# Trying substitutions in a minibinder against a putative histidinol-phosphate aminotransferase

The target is putative histidinol-phosphate aminotransferase 1 from Acetoanaerobium.

Target sequence: MMSNILKLDANERAKGYEAEIIASIIQKSVFSKVSINRYPDAKAIKLRKAYSKYSKIPYENLIAGNGSDELIDLAFSVFAQSKTVVCFDPDFSMYEVYSKKYNASLIKVKTMKLEDLINAARINMASVIVFSNPNNPTGKGFLKSDVEQLIKTFWGTVIVDEAYMDFYNQSVSDLISKYDNLVITKTCSKALGLAGIRVGFLGSESNNIDKIEQVRSPYNVNSLTQNIATEILSYPKLIAKYIKEVKCSRDDLYYKLIAELNDEIQIYESSANFIYMKTKYSADIYEYLLEKGILIRSFEDGIRITVGNIEDNVKLVSELKRAISLAKEERRGYQNERAV

Starting binder: DEDEYEEIDKEILKDYLEFLIRHLKSAKEDLEEALKEGNPKKITAKQVEFTFRRFEYFIEFVNDYGDDDNEDKIEKVIILFIEVFIIILKLLN

The predicted pose of the binder on its target:
Amino acid sequence: MMSNILKLDANERAKGYEAEIIASIIQKSVFSKVSINRYPDAKAIKLRKAYSKYSKIPYENLIAGNGSDELIDLAFSVFAQSKTVVCFDPDFSMYEVYSKKYNASLIKVKTMKLEDLINAARINMASVIVFSNPNNPTGKGFLKSDVEQLIKTFWGTVIVDEAYMDFYNQSVSDLISKYDNLVITKTCSKALGLAGIRVGFLGSESNNIDKIEQVRSPYNVNSLTQNIATEILSYPKLIAKYIKEVKCSRDDLYYKLIAELNDEIQIYESSANFIYMKTKYSADIYEYLLEKGILIRSFEDGIRITVGNIEDNVKLVSELKRAISLAKEERRGYQNERAV
Amino acid sequence: DEDEYEEIDKEILKDYLEFLIRHLKSAKEDLEEALKEGNPKKITAKQVEFTFRRFEYFIEFVNDYGDDDNEDKIEKVIILFIEVFIIILKLLN
């Protein structure tokens, strides 16, 4: 049986809520408040009002779902069916899955420049631009003003996936009433530490909300999730604390990586809760770290590592340094053997 | 309940301050090692920026959520920030 795996692969929050805090939340939100023999509120009104206070998005402009994944799926079903979609390369892998699901053509843009997204959309007669901000997996953050310019000038639907925006400060959510082609998605999985209860939100103007409501499954968000998430959202100090801790640990991890490995691997600055590194040794690093009980995310040309707590980050930097050294040493030894 | 809500707020602040104390002590140790080695290349403009940003986050949090019960921990964090900034200044000189 494998020992404890340090999970740094899915951008989950490294530390759960303290037991006393969770016990209080359950007592207030679940005991005597949930009848599991009854269907939940189909519109999740209390939950949407709670998120409205947190996000500053009017609750009439919100739809709740089972993580942002369900809501991106719904947005694709409404706006992308049999259409052309443009996104970045790399970007969130599920955009390709949803494009296939709805028979959409997906065009990927490698430059990480917003102007190249709209240029590709124009050339290919795209109906939808979708992208993550901050970008998953690179962590690149786009400025609100640049995103607004794209929304303003694109004739089709712009889906801005803001799953990591709580770690940044460039949200376009206050533009929902200004632009009728803007759809945003939010999640409680990352910054709010609620990945295990599956809750997210779609934000848009009222006509788009009506279109998506026509295809949303009734009762999609269960009563436990609605009540627990509503209660946690009533503690803005708790949410603010966790966001600040992650930002602090991200900056600390980035510093440690730069200090130890800047000459050995290309390290990307991040506006999210993870750090991306470009490397040709991604498979070797993944296998070595897993052997040491550390699970990260591997890509063809890079790795993405979730920000952990300080002790885990120190262990990660040490093992990553060794993994890179071993990968380089193995290639040098292999070349020497061939020369003989 | 107002009393229960206030108690949770105090625990949130206490936990954040303890988090900062651990991270600042770790950063201080890294910087002291760099100073002993005479290796200013390990200090980047980003390290200075991150330290200042962390200080800004701390000030914002204390202004928004501070209380009298945690004054000793707040003072300890301030002292640690001062010590870290002094080491950074020595390394940049």
């Amino acid at each position: 049986m494998m020992s404890n795996i340090l999970k740094l692969d899915a951008n989950e929050r490294a530390k759960g809520y303290e037991a006393e805090i969770i016990a209080s939340i359950i007592q207030k939100s679940v005991f005597s408040k949930v009848s599991i023999n009854r269907y939940p509120d189909a519109k999740a009104i209390k939950l949407r009002k709670a998120y409205s206070k947190y996000s500053k998005i009017p609750y009439e402009n919100l739809i709740a779902g089972n993580g942002s994944d369900e809501l991106i799926d719904l947005a694709f079903s409404v706006f992308a069916q049999s259409k052309t979609v443009v996104c970045f390369d790399p970007d969130f892998s599920m955009y390709e899955v949803y494009s296939k699901k709805y028979n959409a053509s997906l065009i990927k843009v490698k430059t990480m420049k917003l102007e190249d997204l709209i240029n590709a959309a124009r050339i290919n007669m795209a109906s939808v631009i979708v992208f993550s901000n901050p970008n998953n997996p690179t962590g690149k953050g786009f400025l609100k003003s640049d995103v607004e310019q794209l929304i303003k000038t694109f004739w089709g639907t712009v889906i801005v996936d803001e799953a990591y925006m709580d770690f940044y400060n460039q949200s376009v959510s206050d533009l929902i009433s200004k632009y009728d082609n803007l759809v945003i998605t939010k999640t409680c999985s990352k910054a709010l530490g609620l990945a295990g209860i599956r809750v997210g939100f779609l934000g848009s103007e009222s006509n788009n909300i009506d279109k998506i409501e026509q295809v949303r499954s009734p009762y999609n968000v269960n009563s436990l999730t609605q009540n627990i998430a509503t209660e946690i959202l009533s503690y803005p100090k708790l949410i603010a604390k966790y966001i600040k801790e992650v930002k602090c640990s991200r900056d600390d991890l980035y510093y440690k990586l730069i200090a130890e490995l800047n000459d050995e691997i290309q390290i990307y600055e991040s506006s999210a809760n993870f750090i991306y590194m470009k490397t040709k040794y991604s498979a070797d690093i993944y296998e070595y770290l897993l052997e040491k009980g550390i699970l990260i995310r591997s890509f063809e040309d890079g790795i993405r590592i979730t920000v952990g707590n300080i002790e885990d980050n120190v262990k990660l930097v040490s093992e990553l340094k060794r993994a890179i050294s071993l990968a380089k040493e193995e290639r040098r030894g292999y070349q020497n053997e061939r020369a003989v | 309940d107002e009393d229960e809500y206030e108690e949770i707020d105090k625990e949130i602040l206490k936990d954040y301050l303890e988090f900062l104390i651990r991270h600042l002590k770790s950063a201080k140790e890294d910087l002291e090692e760099a100073l002993k080695e005479g290796n200013p290349k390990k200090i980047t403009a980003k390290q200075v920026e991150f330290t200042f940003r962390r200080f800004e986050y701390f000030i914002e949090f204390v202004n928004d959520y501070g209380d009298d019960d945690n004054e000793d921990k707040i003072e300890k964090v301030i002292i640690l920030f001062i010590e870290v900034f002094i080491i950074i200044l020595k390394l940049l000189n």

All structures and binding effects here are computed estimates that only experiments could confirm.

1. Q: Binder D30, in helix 1, forms a salt bridge with target K256, and Y65, in helix 2, rests against target K237. Do D to S at position 30 and Y to D at position 65 compromise binding?

A: Yes, predicted binding is compromised, so the starting design remains the reference. The variant cannot be placed reliably on the target. Losing either the charge pair or the ring could be responsible.

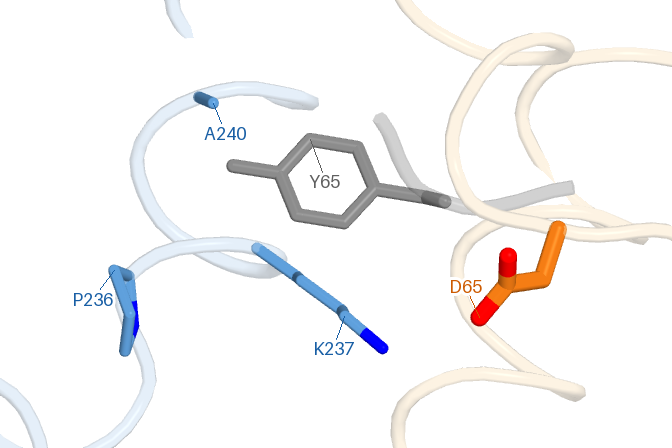
Y to D at position 65, overlaid on the earlier pose near target P236, K237 and A240, with the old side chain gray, the new one orange and target residues blue. Only one of the repeated predictions is pictured each time, with dashes for its possible hydrogen bonds; the text follows the consensus of the predictions, so the two can differ.

2. Q: Binder E4 hydrogen-bonds to target S24 and lies against K28, while binder Q47 contacts target Y255. In which direction do E to L at position 4 and Q to K at position 47 push binding?

A: Downward, in the prediction, and the pose is uncertain. Leucine's side chain cannot hydrogen-bond, though the added charge at 47 may also matter.

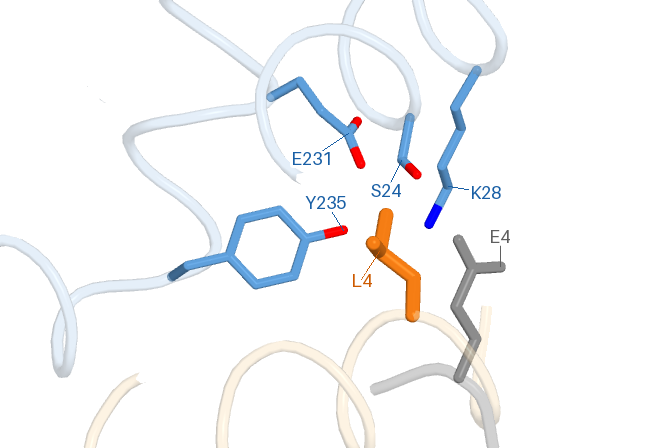
E to L at position 4, with target S24, K28, E231 and Y235.

3. Q: Binder F50, in helix 2, nestles against target D251, Y254 and Y255. Does F to H at position 50 give the target a stronger partner than the reference?

A: No, a weaker one is predicted, with no dependable pose. Histidine is smaller and more polar, and the two tyrosines probably prefer a full hydrophobic ring.

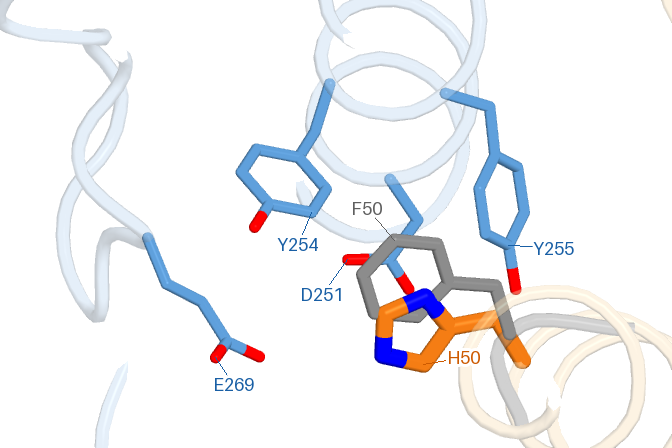
F to H at position 50, with target D251, Y254, Y255 and E269.

4. Q: Binder D30 pairs with target K256, and binder K42 only grazes target Y255. Do D to N at position 30 and K to R at position 42 compromise binding?

A: Yes, modelled binding suffers and the placement is unclear. Both variants that neutralize D30 lose ground, suggesting its charge matters, but each includes a second substitution.

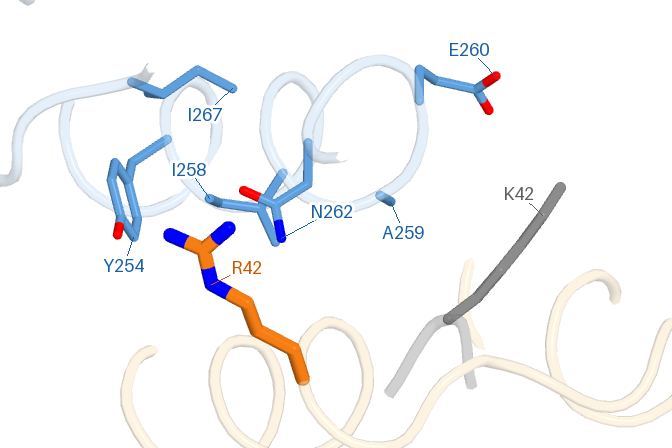
K to R at position 42, overlaid on the earlier pose near target Y254, I258 and A259.

5. Q: Binder R53 forms a salt bridge with target D251 while sitting near the like-charged R250, and binder E60 pairs with target K244. Which way do R to F at position 53 and E to A at position 60 push binding?

A: Predicted binding goes down, and no trustworthy pose emerges. Giving up two salt bridges likely outweighs any relief from repulsion.

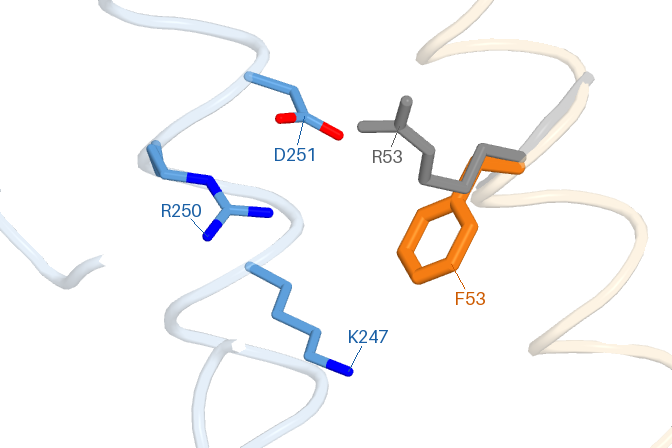
R to F at position 53, overlaid on the earlier pose near target K247, R250 and D251.

6. Q: Binder R22 brushes target E311, and binder F50 lies against target D251, Y254 and Y255. Do R to V at position 22 and F to R at position 50 make a stronger partner?

A: No, the computed partner is weaker, its position unresolved. A charged replacement for F50 plausibly suits the tyrosines poorly, although valine may share the blame.

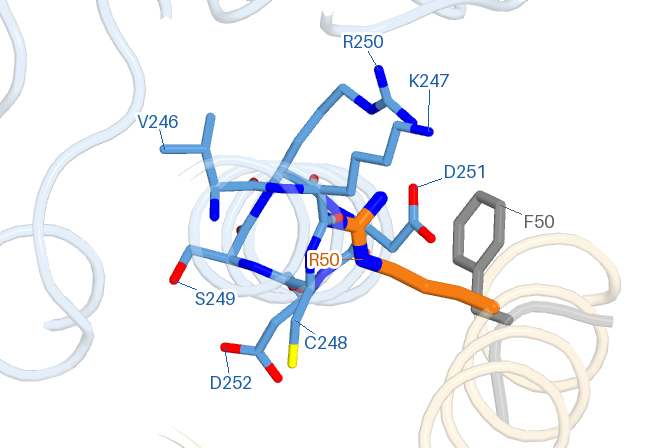
F to R at position 50, overlaid on the earlier pose near target residues V246 through D252.

7. Q: Binder R22 has only that light contact with target E311, while binder F61 covers target A240, K241 and K244. Do R to F at position 22 and F to L at position 61 compromise binding?

A: Yes, binding is expected to weaken, and the pose is doubtful. Leucine may cover the lysines' hydrocarbon stems less well than a ring does, but its effect is not isolated.

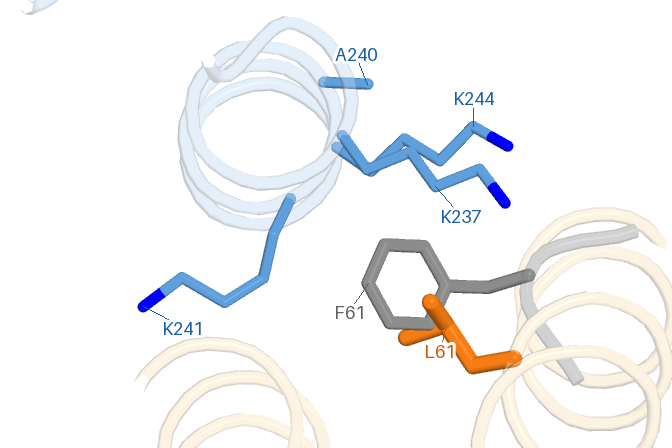
F to L at position 61, with target K237, A240, K241 and K244.

8. Q: Binder D15, in helix 1, forms a salt bridge with target K241 but also lies near the acidic E18 and E245. In which direction does D to Q at position 15 push binding?

A: Downward, by the prediction, with no reliable placement. The attraction to lysine seems to be worth more than the nearby repulsion costs.

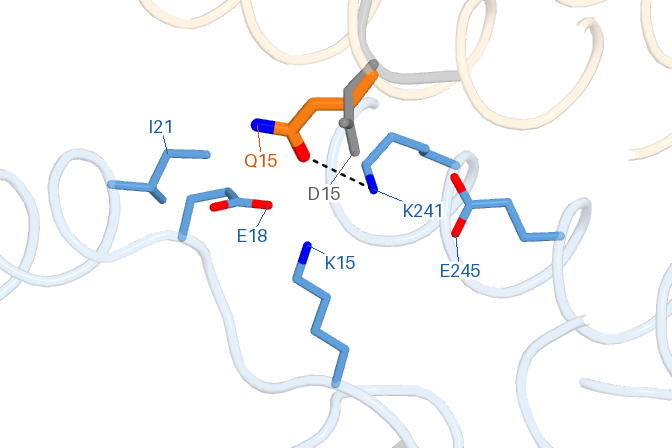
D to Q at position 15, with target K15, E18, I21, K241 and E245.

9. Q: Binder H23, in helix 1, presses against target C248 and I310 and hydrogen-bonds to S249. Does H to A at position 23 give the target a stronger partner?

A: Yes, a far stronger one is predicted, and it becomes the reference. Alanine merely skims target I310, but binder S26 gains hydrogen bonds to target D252 and K256. Binder D30 now sits near the like-charged target D252, binder D9 loses target K237, and binder E4 no longer lies against target K28. Histidine may have been too bulky for the helix to settle, despite its own contacts.

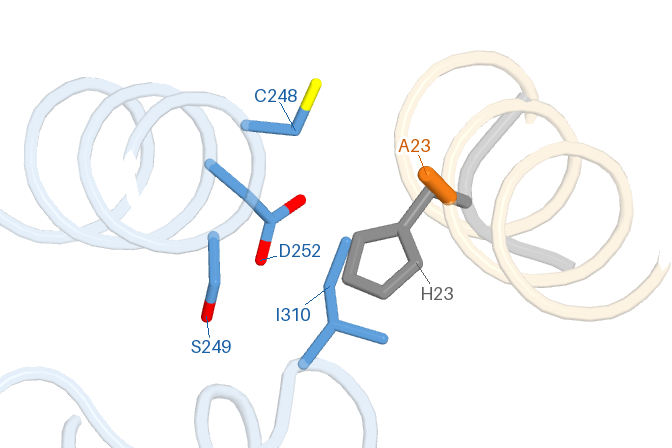
H to A at position 23, with target C248, S249, D252 and I310.

10. Q: Binder R22 now forms a salt bridge with target E311, near the like-charged K15, and binder D64 grazes target K237. Do R to Q at position 22 and D to I at position 64 compromise binding?

A: Yes, predicted binding is severely compromised, and the pose becomes uncertain. Losing the E311 pairing is a plausible cause, though R22 is never changed alone.

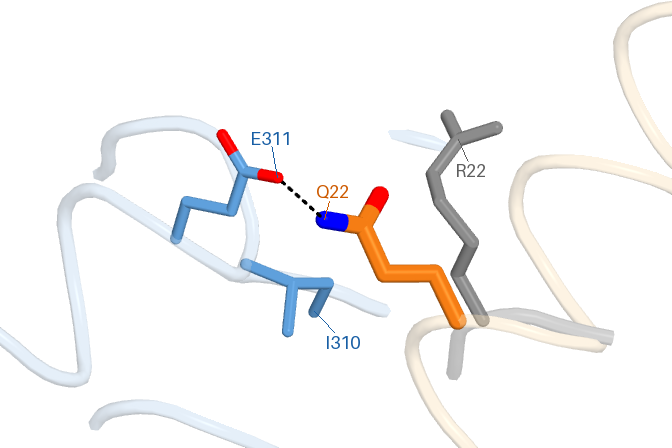
R to Q at position 22, with target I310 and E311.

11. Q: Binder F19 lies across target E245, C248 and I310, and binder A23 skims that same I310. Which way do F to M at position 19 and A to S at position 23 push binding?

A: Steeply downward in the model, with no dependable pose. Methionine lacks the flat ring, and serine adds polarity beside an isoleucine. Either could hurt.

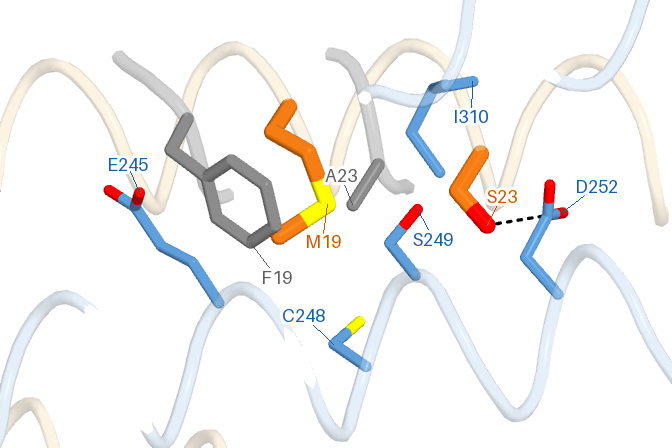
F to M at position 19 and A to S at position 23, with target E245, C248, S249, D252 and I310.

12. Q: Binder Y5, early in helix 1, rests on target Y235. Does Y to R at position 5 make a stronger partner than the reference?

A: No, a weaker one is predicted. Arginine keeps the Y235 contact and hydrogen-bonds to the side chain and backbone of target S234. Elsewhere, binder R54 gains contact with target C248 and a salt bridge to D252, while binder S26 loses its bond to that aspartate. These contacts do not clearly explain the decline.

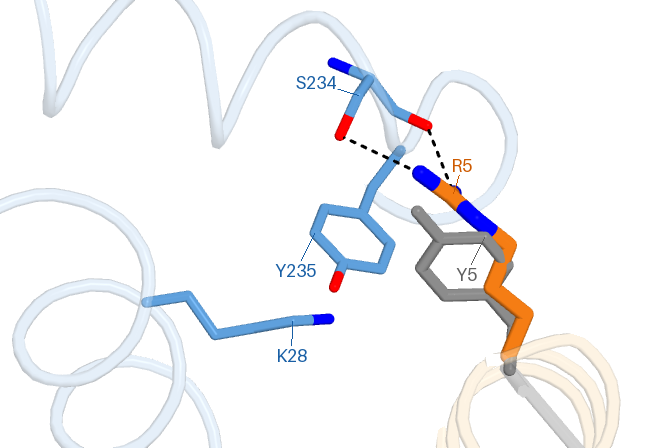
Y to R at position 5, with target K28, S234 and Y235.

13. Q: In helix 2, binder T44 has no steady target contact, and binder E49 faces the like-charged target E269. Do T to I at position 44 and E to R at position 49 compromise binding?

A: They don't; predicted binding strengthens, and both enter the reference. R49 forms a salt bridge with target E269 and I44 brushes target Y255, though binder R53 is again near target R250. Turning repulsion into attraction is the likelier explanation, but the two substitutions are not separated.

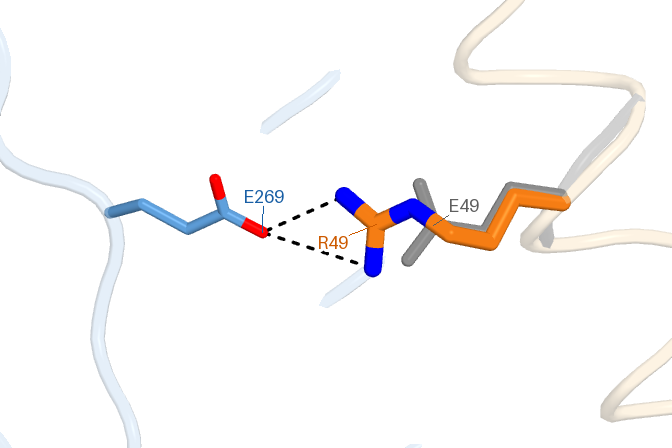
E to R at position 49, with target E269.

14. Q: Binder K46 leans on target I258 and pairs with E269, while binder F50 contacts target D251, Y254 and Y255. In which direction do K to E at position 46 and F to M at position 50 push binding?

A: Far downward, in the prediction, leaving the pose unresolved. Glutamate would put a negative charge back beside target E269, and once more a variant lacking F50 fares poorly.

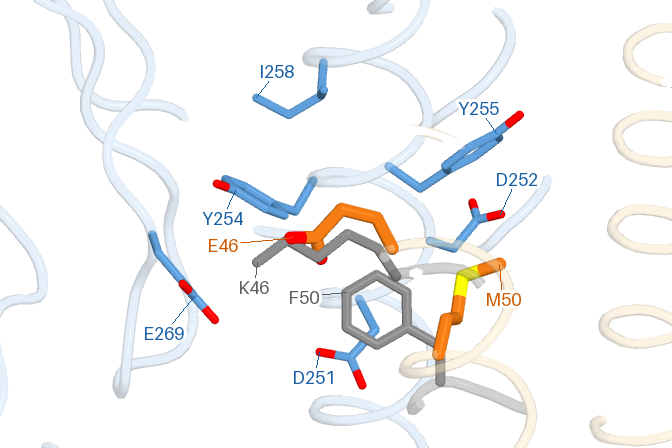
K to E at position 46 and F to M at position 50, with target D251, D252, Y254, Y255, I258 and E269.

15. Q: Binder I12, in helix 1, sits against target L238 and K241. Does I to D at position 12 give the target a stronger partner?

A: No, a far weaker one is predicted. Aspartate touches the same two residues but forms no salt bridge with the lysine. Burying a charge against leucine is probably costly.

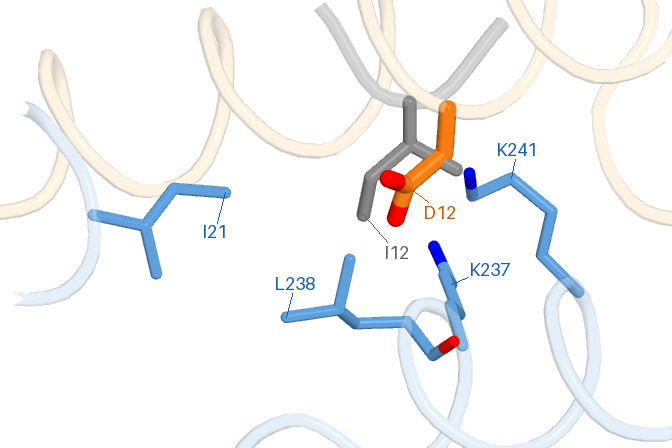
I to D at position 12, with target I21, K237, L238 and K241.

16. Q: Binder E11 makes no steady target contact, and binder N39, in the loop after helix 1, grazes target Y255 and A259. Do E to M at position 11 and N to K at position 39 compromise binding?

A: No, computed binding improves, and both are carried forward. M11 reaches target I21, while K39 lies against target A259 and hydrogen-bonds to its backbone. Binder E37 ends up near the like-charged target E260. Either longer side chain may help by extending the interface.

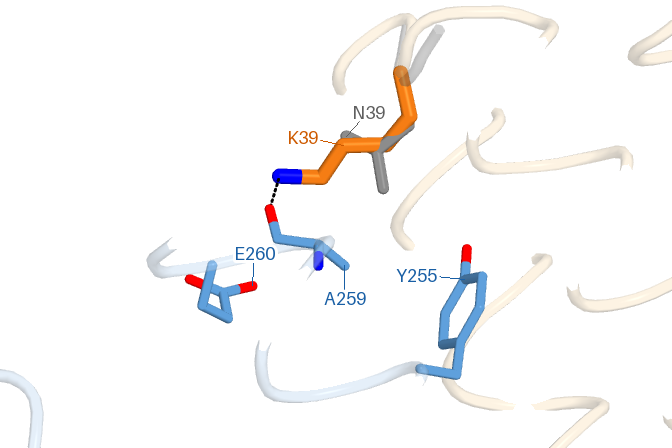
N to K at position 39, with target Y255, A259 and E260.

17. Q: Binder Y5 rests on target Y235, while binder K46 contacts target Y254 and I258 and pairs with E269. Which way do Y to R at position 5 and K to V at position 46 push binding?

A: Upward, in the prediction, so this variant becomes the reference. R5 again bonds to target S234 and touches Y235. V46 keeps both hydrophobic contacts and gives up the salt bridge, perhaps affordable because binder R49 also pairs with target E269. Since R5 alone lost ground earlier, the gain may come from valine, the combination or the changed background.

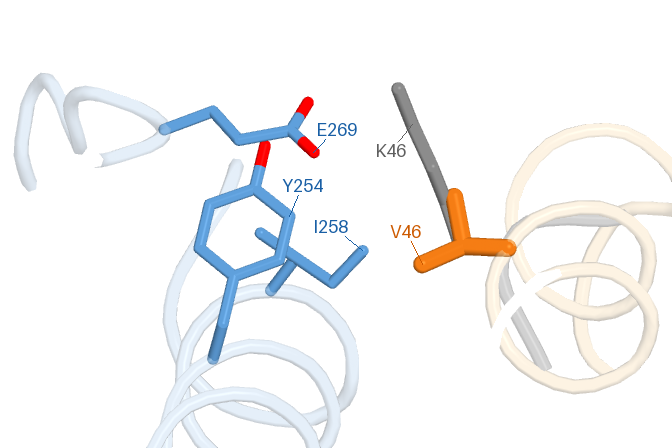
K to V at position 46, with target Y254, I258 and E269.

That last variant is the best overall, with a confidently modelled interface and far better predicted binding than the start. It carries the new residues R5, M11, A23, K39, I44, V46 and R49.

Final binder: DEDEREEIDKMILKDYLEFLIRALKSAKEDLEEALKEGKPKKIIAVQVRFTFRRFEYFIEFVNDYGDDDNEDKIEKVIILFIEVFIIILKLLN

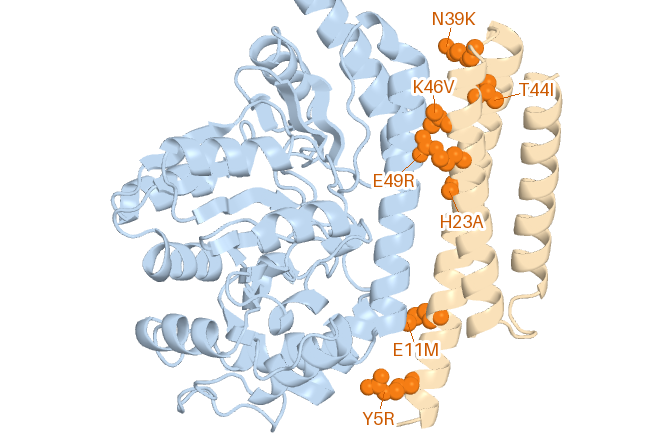
The final complex, with the target pale blue, the binder pale orange and side chains that differ from the start as orange spheres.

For this target, the predictions favor a hydrophobic strip edged with matched charges. The clearest evidence comes from single substitutions in the binder: small alanine at 23, hydrophobic isoleucine at 12 against target L238, phenylalanine at 50 against target Y254 and Y255, and aspartate at 15 beside target K241.

Paired substitutions give softer support for keeping the binder's rings at 19, 61 and 65, and for hydrophobic side chains at 11 and 46. They also favor binder arginines at 22, 49 and 53 facing target E311, E269 and D251, acids at 30 and 60 facing target K256 and K244, and lysine at 39 reaching the backbone of target A259.

The predictions argue against bulk at binder position 23, polar replacements at 12 or 50, and acids facing target E269. They also caution against judging by contacts alone: histidine at 23 touches more of the target than alanine does, yet is predicted to bind far less well.